# Fitting a nanobody to a DUF4286 protein

The surface this nanobody covers runs from a helix, through a short loop, to the edge of a beta strand, with another helical stretch alongside. It belongs to a DUF4286 domain-containing protein from Bacteroidota, and it mixes charged side chains, nonpolar patches and exposed backbone.

Target sequence: MAKIVYNVTILIENDVREEWLNWMNEHHVPDVMATGCFTESKVMKVLVDDPQAIATTYACHYVANSMGDYQSYVDNHAEKLRKEAVDRYGNKMNAFRTLLEVVE

Starting nanobody: DVQLVESGGGLVQPGGSLRLSCAASGFTFSRSNFGWFRQAPGKEREFIGSISWDGGRTFYAVSEKGRFTISRDNSKNTLYLQMNSLRPEDTAVYYCAAWIRAGSVIRRYWGQGTLVTVSS

Here is the predicted structure of the unmutated complex.
Amino acid sequence: MAKIVYNVTILIENDVREEWLNWMNEHHVPDVMATGCFTESKVMKVLVDDPQAIATTYACHYVANSMGDYQSYVDNHAEKLRKEAVDRYGNKMNAFRTLLEVVE
Amino acid sequence: DVQLVESGGGLVQPGGSLRLSCAASGFTFSRSNFGWFRQAPGKEREFIGSISWDGGRTFYAVSEKGRFTISRDNSKNTLYLQMNSLRPEDTAVYYCAAWIRAGSVIRRYWGQGTLVTVSS
């Protein structure tokens, strides 16, 4: 079965960035992993050369062993976990999602 | 070295109960999320549920229907699975799992498994 990478691109306003990153590392990413749908995660900063930016962009990759595992995440967990982030950060956070298939 | 060692498996009658343990070493137990999976003969490994590092969040597969309870004891570096109202369909090798952080990466690690057989 082809592996799937669930990529979440997050723009987070700089005045909450450090608190958000701590929450991501200590609570949110571990909670996503603990759903059992993913085998690996990685959090990366997107490099942008814009000293005037008021937000920082991150990419969070979650690896699923199959489309079925990703679909289980969407069906059973995604709404609650996304809501927790939206409730906490509101309009200071924007997220975009891309689904990738690993090419062998 | 990361080690996850399950114990407490065995033969149990339908309707019975069993408590599995998973002893963990080689990493910081209190900073890791843990979970239980099982694999029945000829089937893929199936998620049962998980518990967060601080014990404040649990996730359970819909299929367990409230019969299973996950807990942890950070003072003993041990994860538990309480299984009640067991059925023959619960016969499987039961694995504990740890999601361990190394830098910016979290990976899932497996134990060796313990066999649970539910039969008259």
């Amino acid at each position: 079965m082809a592996k799937i990478v669930y990529n979440v691109t997050i723009l987070i306003e700089n005045d909450v960035r450090e608190e958000w990153l701590n929450w991501m590392n200590e609570h949110h990413v571990p909670d996503v992993m603990a759903t059992g749908c993913f085998t690996e995660s990685k959090v990366m900063k997107v490099l942008v050369d814009d000293p005037q930016a008021i937000a920082t962009t991150y990419a969070c990759h979650y690896v699923a062993n199959s489309m079925g595992d990703y679909q289980s995440y969407v069906d059973n967990h995604a709404e609650k976990l996304r809501k927790e982030a939206v409730d906490r950060y509101g309009n200071k956070m924007n997220a975009f999602r891309t689904l990738l298939e690993v090419v062998e | 070295d990361v080690q996850l060692v399950e114990s407490g498996g065995g033969l149990v009658q339908p309707g019975g109960s069993l408590r599995l343990s998973c002893a963990a070493s080689g990493f910081t137990f209190s900073r890791s999320n843990f979970g239980w999976f099982r694999q029945a003969p000829g089937k893929e490994r199936e998620f049962i549920g998980s518990i967060s590092w601080d014990g404040g969040r649990t996730f359970y597969a819909v299929s367990e229907k409230g019969r299973f309870t996950i807990s942890r004891d950070n003072s003993k570096n041990t994860l538990y699975l309480q299984m009640n109202s067991l059925r023959p369909e619960d016969t499987a090798v039961y694995y504990c799992a740890a999601w361990i952080r190394a830098g910016s990466v979290i990976r899932r690690y497996w134990g060796q498994g313990t066999l649970v057989t539910v039969s008259s």

All structures and binding effects here came from computer models of the interface, and none was measured. Each mutant was built from, and compared with, the best design up to that point, called the incumbent. Residues belong to the nanobody unless identified as the target's.

## 1. R107->Q

With R107->Q, computed binding went down sharply. In CDR3, R107 had rested against the target's E40 and formed a salt bridge with it. The mutant could not be placed reliably on the target. Glutamine is polar but uncharged, so the missing charge pair is a plausible cause. The starting design remained the incumbent.

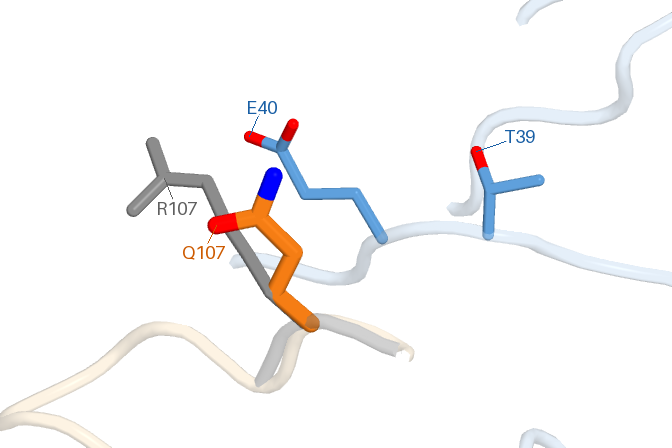
R107->Q near target T39 and E40, with the old side chain in gray, the new one in orange and the target's residues in blue. Each close-up shows one of several predicted models, with close polar atoms joined by dashes; the description keeps to bonds found in a majority of the models.

## 2. S50->V

S50->V lowered computed binding. This CDR2 serine had touched the target's A34 and hydrogen-bonded to its backbone. Valine lay against target A34 and T35, but had no hydroxyl to make that bond. Elsewhere, framework residue F47 lost contact with target T35 and G36, and W53 lost its hydrogen bond to the backbone of target E26. The branched side chain may have nudged the surfaces out of alignment.

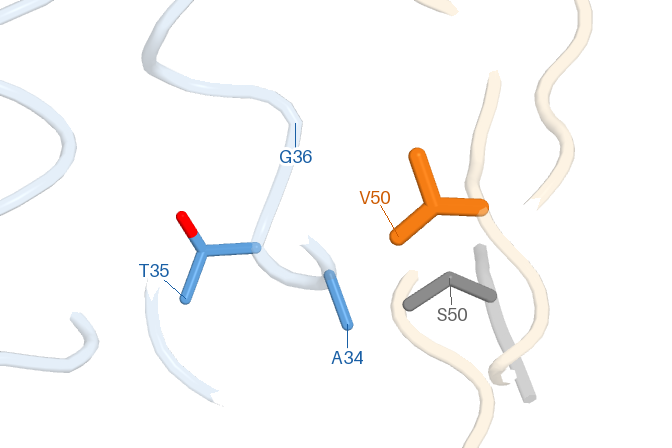
S50->V beside target A34, T35 and G36.

## 3. R31->K

After R31->K, computed binding was about the same, and the incumbent kept its place. R31, in CDR1, had formed a salt bridge with target E26, whereas lysine found no lasting partner. That particular bridge apparently contributed little.

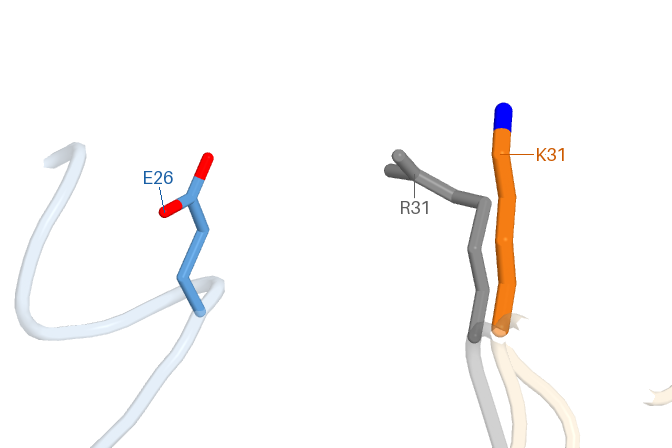
R31->K shown with target E26.

## 4. N33->D/S104->H

The pair N33->D/S104->H sent computed binding far down. N33 had hydrogen-bonded to the backbone of target P30 and touched target A34, while S104 had paired backbone to backbone with target V43. No dependable model of the complex emerged. Aspartate lacks asparagine's hydrogen-bond donor, and histidine might crowd the strand, but neither replacement was tested alone.

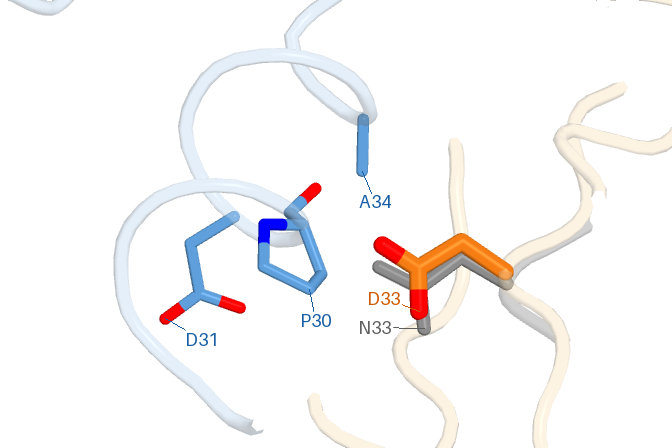
N33->D near target P30, D31 and A34, with the mutant laid onto the earlier design's pose.

## 5. W53->K

W53->K raised computed binding by a large margin, and this mutant became the incumbent. The CDR2 tryptophan had leaned on target H27 and hydrogen-bonded to the backbone of target E26. Lysine gave up the ring contact, kept the backbone bond and added a salt bridge to the same glutamate. A flexible chain with a positive tip seems to suit this acidic spot on the helix better than a bulky ring.

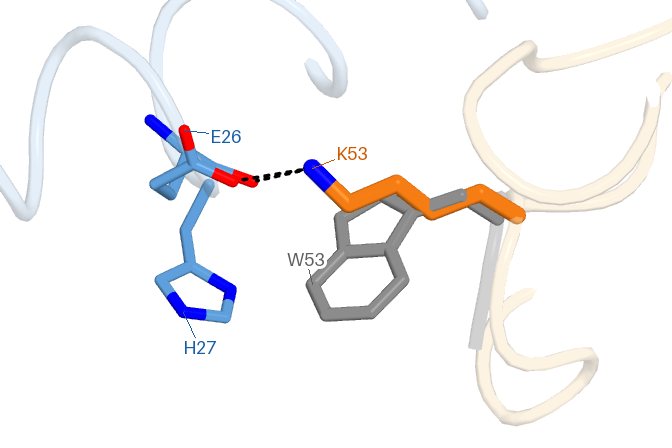
W53->K beside target E26 and H27.

## 6. I106->R

Computed binding fell with I106->R. Isoleucine had nestled against target P30 and M33 while its backbone bonded to that of target S41. Arginine preserved those contacts and added a hydrogen bond to the backbone of target N25.

Its neighbours shifted, however. R101 lost its own bond to target N25 while gaining a salt bridge with target E26, and W99 lost contact with target A34. The new polar contacts apparently did not repay those losses, or the cost of putting a charge near nonpolar side chains.

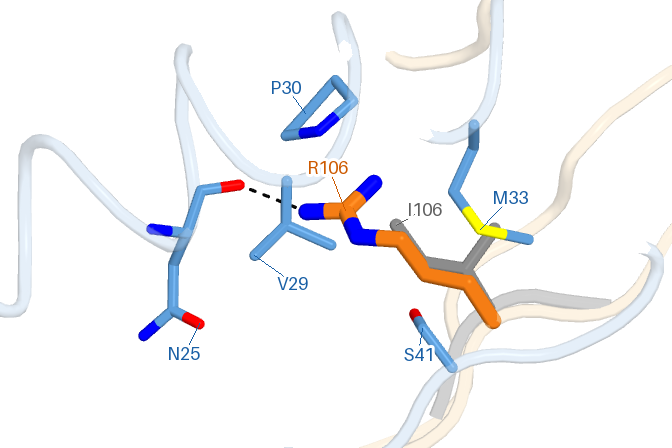
I106->R among target N25, V29, P30, M33 and S41.

## 7. S104->E/R107->T

S104->E/R107->T brought a steep drop in computed binding. S104 had made a backbone bond with target V43, and R107 a salt bridge with target E40, but the mutant's position on the target was uncertain. Removing a positive charge and adding a negative one probably made CDR3 a poorer match for the glutamate-bearing strand, though each replacement's share is unknown.

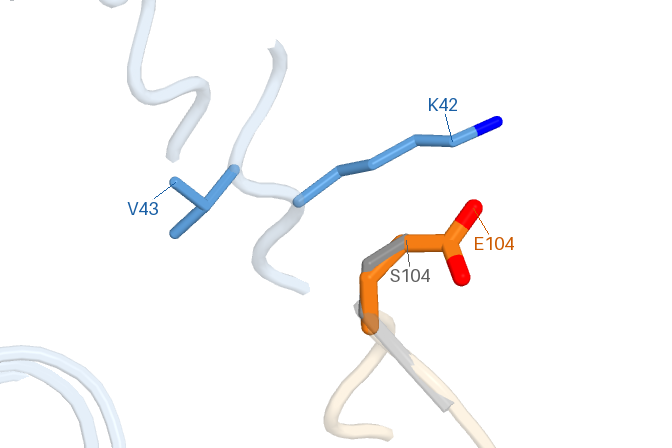
S104->E beside target K42 and V43.

## 8. F59->Y

With F59->Y, computed binding went down. The CDR2 phenylalanine had sat against target A34, T35 and H77. Tyrosine kept the others but no longer touched target T35. Since the rings differ only by a hydroxyl, this site may have little room for an extra polar group.

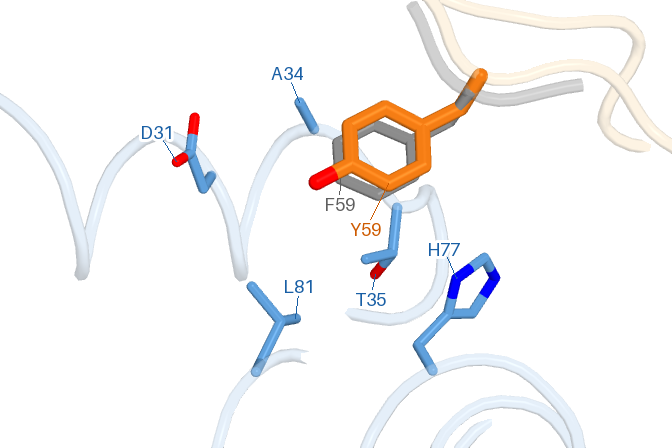
F59->Y among target D31, A34, T35, H77 and L81.

## 9. R101->L

R101->L cut computed binding heavily. This CDR3 arginine had lain along target N25 and donated a hydrogen bond to its backbone. Leucine is shorter and its side chain cannot hydrogen-bond, which may explain why the mutant settled into no trustworthy binding arrangement.

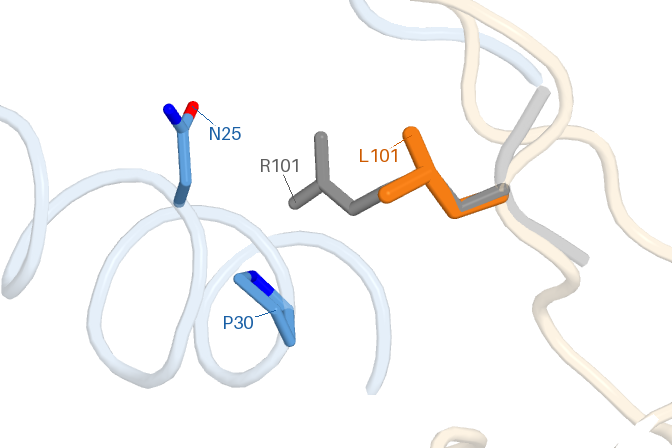
R101->L near target N25 and P30.

## 10. R107->Y

For R107->Y, computed binding was far below the incumbent's. Arginine had offered target E40 both close contact and an opposite charge, while the tyrosine mutant had no well-defined placement. A large aromatic side chain seemed no more able than glutamine to stand in for the salt bridge.

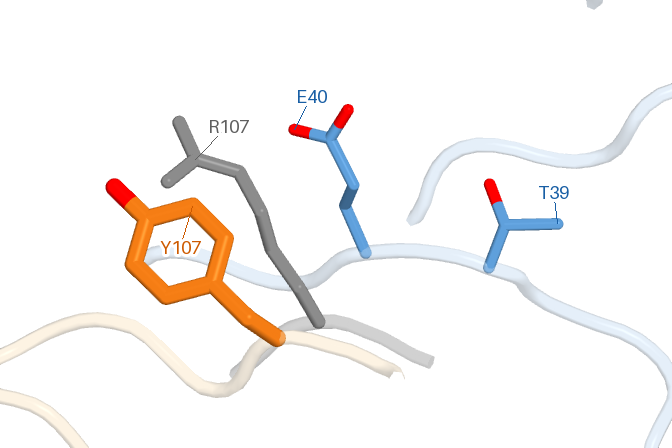
R107->Y beside target T39 and E40.

## 11. R101->D/V105->E

Computed binding plunged with R101->D/V105->E. R101 had bonded to the backbone of target N25, and V105 had rested against target E40 and K42. The mutant adopted a different pose, in which D101 formed a salt bridge with target K80 and E105 grazed the same lysine. Together, the added acids may have disfavoured the original fit. A new salt bridge says little when the whole binder has moved.

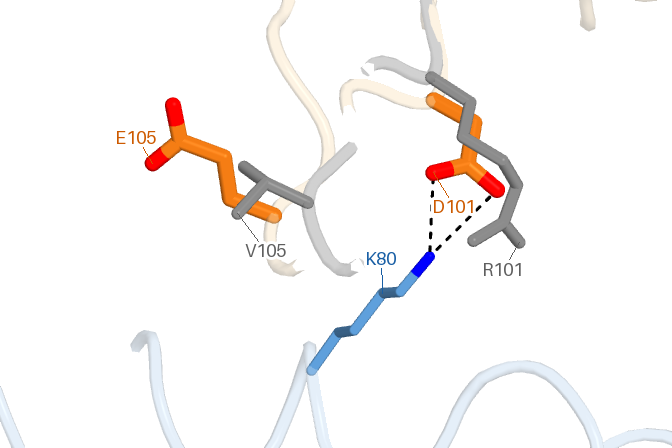
R101->D/V105->E with target K80, showing the old binder laid onto the new pose.

## 12. R57->Q

R57->Q drove computed binding a long way down. From CDR2, R57 had pressed against target D31 and formed salt bridges with both it and target E84, despite the like charge of target K80 nearby. Glutamine only brushed target D31. Attraction to the acids presumably far outweighed any repulsion from the lysine.

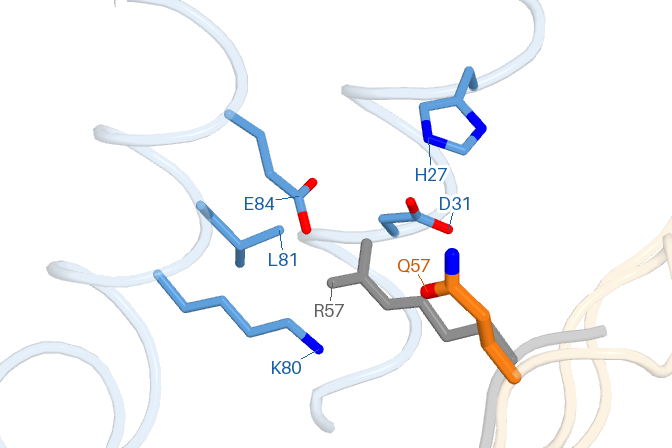
R57->Q among target H27, D31, K80, L81 and E84.

## 13. R101->H

After R101->H, computed binding was much lower. Arginine's hydrogen bond to the backbone of target N25 disappeared, and histidine made only glancing contact with target N25 and P30. S104 gained a hydrogen bond to the backbone of target V43, and I106 reached target V29, but these did not compensate. Like leucine and aspartate, histidine may simply be too short here, and it is usually uncharged.

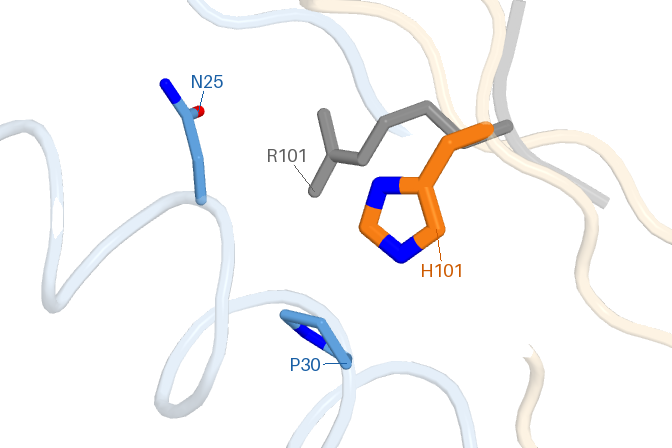
R101->H near target N25 and P30.

## 14. W99->Y

Computed binding went up with W99->Y, which joined K53 in a new incumbent. The CDR3 tryptophan had touched target M33, A34 and G36 and hydrogen-bonded to the backbone of target F38. Tyrosine retained only the contact with target M33. A smaller ring might fit the loop more comfortably, but the contacts do not explain the gain.

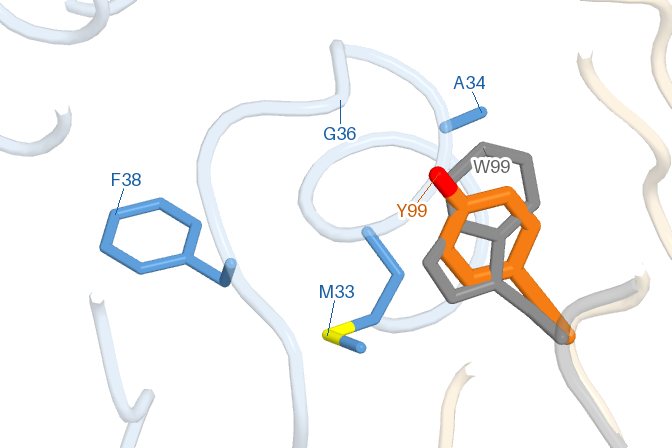
W99->Y beside target M33, A34, G36 and F38.

## 15. R107->N

R107->N reduced computed binding. Asparagine only skimmed target T39 and E40, and arginine's salt bridge was gone. R57 was also no longer close to target K80, but any relief from repulsion was not enough. The drop was milder than for the other replacements at 107, though the incumbent now differed too. All of them point to a preference for positive charge here.

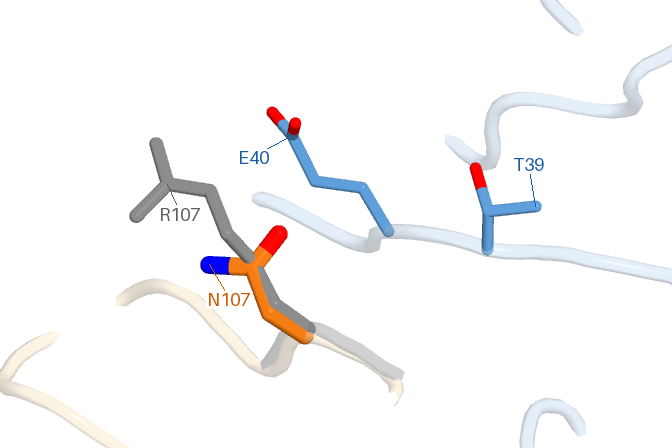
R107->N beside target T39 and E40.

## 16. K53->Y/R108->Y

With K53->Y/R108->Y, computed binding dropped steeply. In this incumbent, K53 had hydrogen-bonded to the backbone of target E26. R108 had bonded to the backbone of target G36, and had both touched target T39 and paired with its backbone. The mutant could not be positioned with any certainty. Stiff, neutral rings may be poor substitutes for these flexible, positive side chains, but their effects cannot be separated.

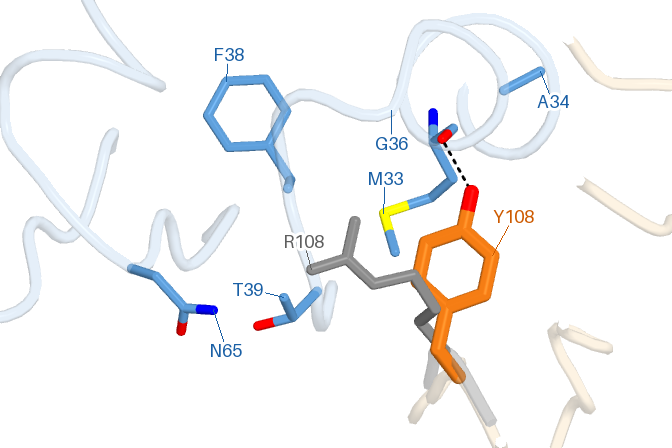
R108->Y among target M33, A34, G36, F38, T39 and N65.

## 17. N33->A/F34->M

N33->A/F34->M lifted computed binding, and both CDR1 replacements were carried forward. N33 had hydrogen-bonded to the backbone of target P30, whereas alanine made only faint contact with target A34. At the nanobody's position 34, neither phenylalanine nor methionine steadily touched the target. The contacts leave the gain unexplained. The pair may have changed how CDR1 sits, and neither replacement can be credited alone.

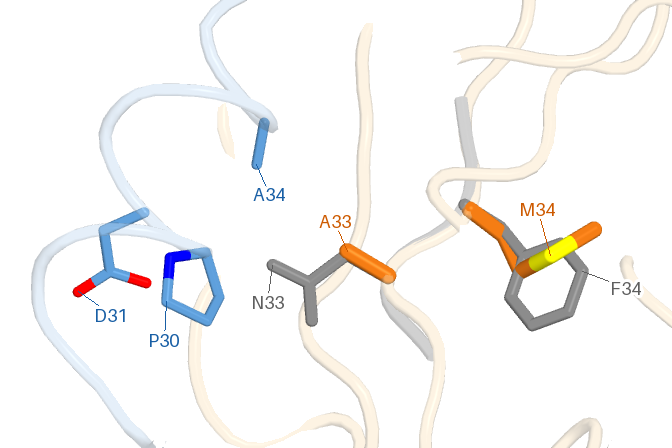
N33->A/F34->M shown with target P30, D31 and A34.

## What this target wants from a binder

The best design overall carried N33->A/F34->M/W53->K/W99->Y. Its computed binding was far above that of the start, and its interface was predicted with confidence.

Final nanobody: DVQLVESGGGLVQPGGSLRLSCAASGFTFSRSAMGWFRQAPGKEREFIGSISKDGGRTFYAVSEKGRFTISRDNSKNTLYLQMNSLRPEDTAVYYCAAYIRAGSVIRRYWGQGTLVTVSS

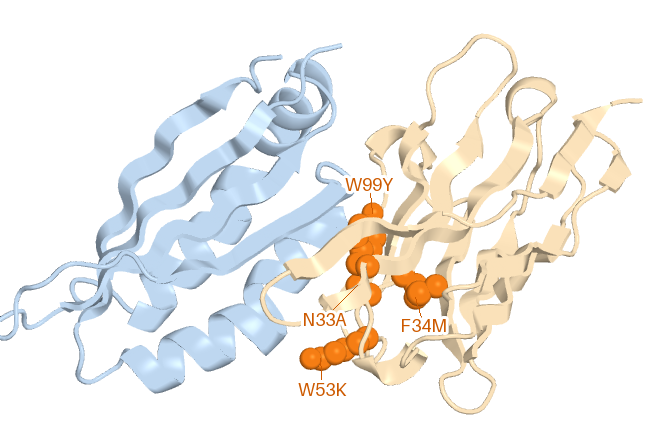
The whole final complex, with the target in pale blue, the nanobody in pale orange and the side chains that differ from the start as orange spheres.

The predictions favor positive side chains facing the target's acids: K53 at target E26, R57 between target D31 and E84, and R107 at target E40. They also favor a long hydrogen-bond donor, R101, reaching the backbone of target N25. Placement seems to matter more than charge alone, since the R31 salt bridge was dispensable and an extra arginine at 106 lowered computed binding.

Around target P30, M33, A34 and T35, the models prefer a close fit: a small hydroxyl-bearing serine at 50, phenylalanine at 59, nonpolar isoleucine at 106, and tyrosine over tryptophan at 99. In CDR1, they favor A33 and M34 as a pair. Along the target's strand, the backbones of S104, I106 and R108 paired with target V43, S41 and T39, an arrangement that looks worth preserving.

The predictions argue against removing the charge at 57, 101 or 107, putting valine at 50, or adding a hydroxyl to the ring at 59. They also suggest caution with new acidic residues at the interface. Every mutant that gained one had much lower computed binding, although each carried a second replacement as well.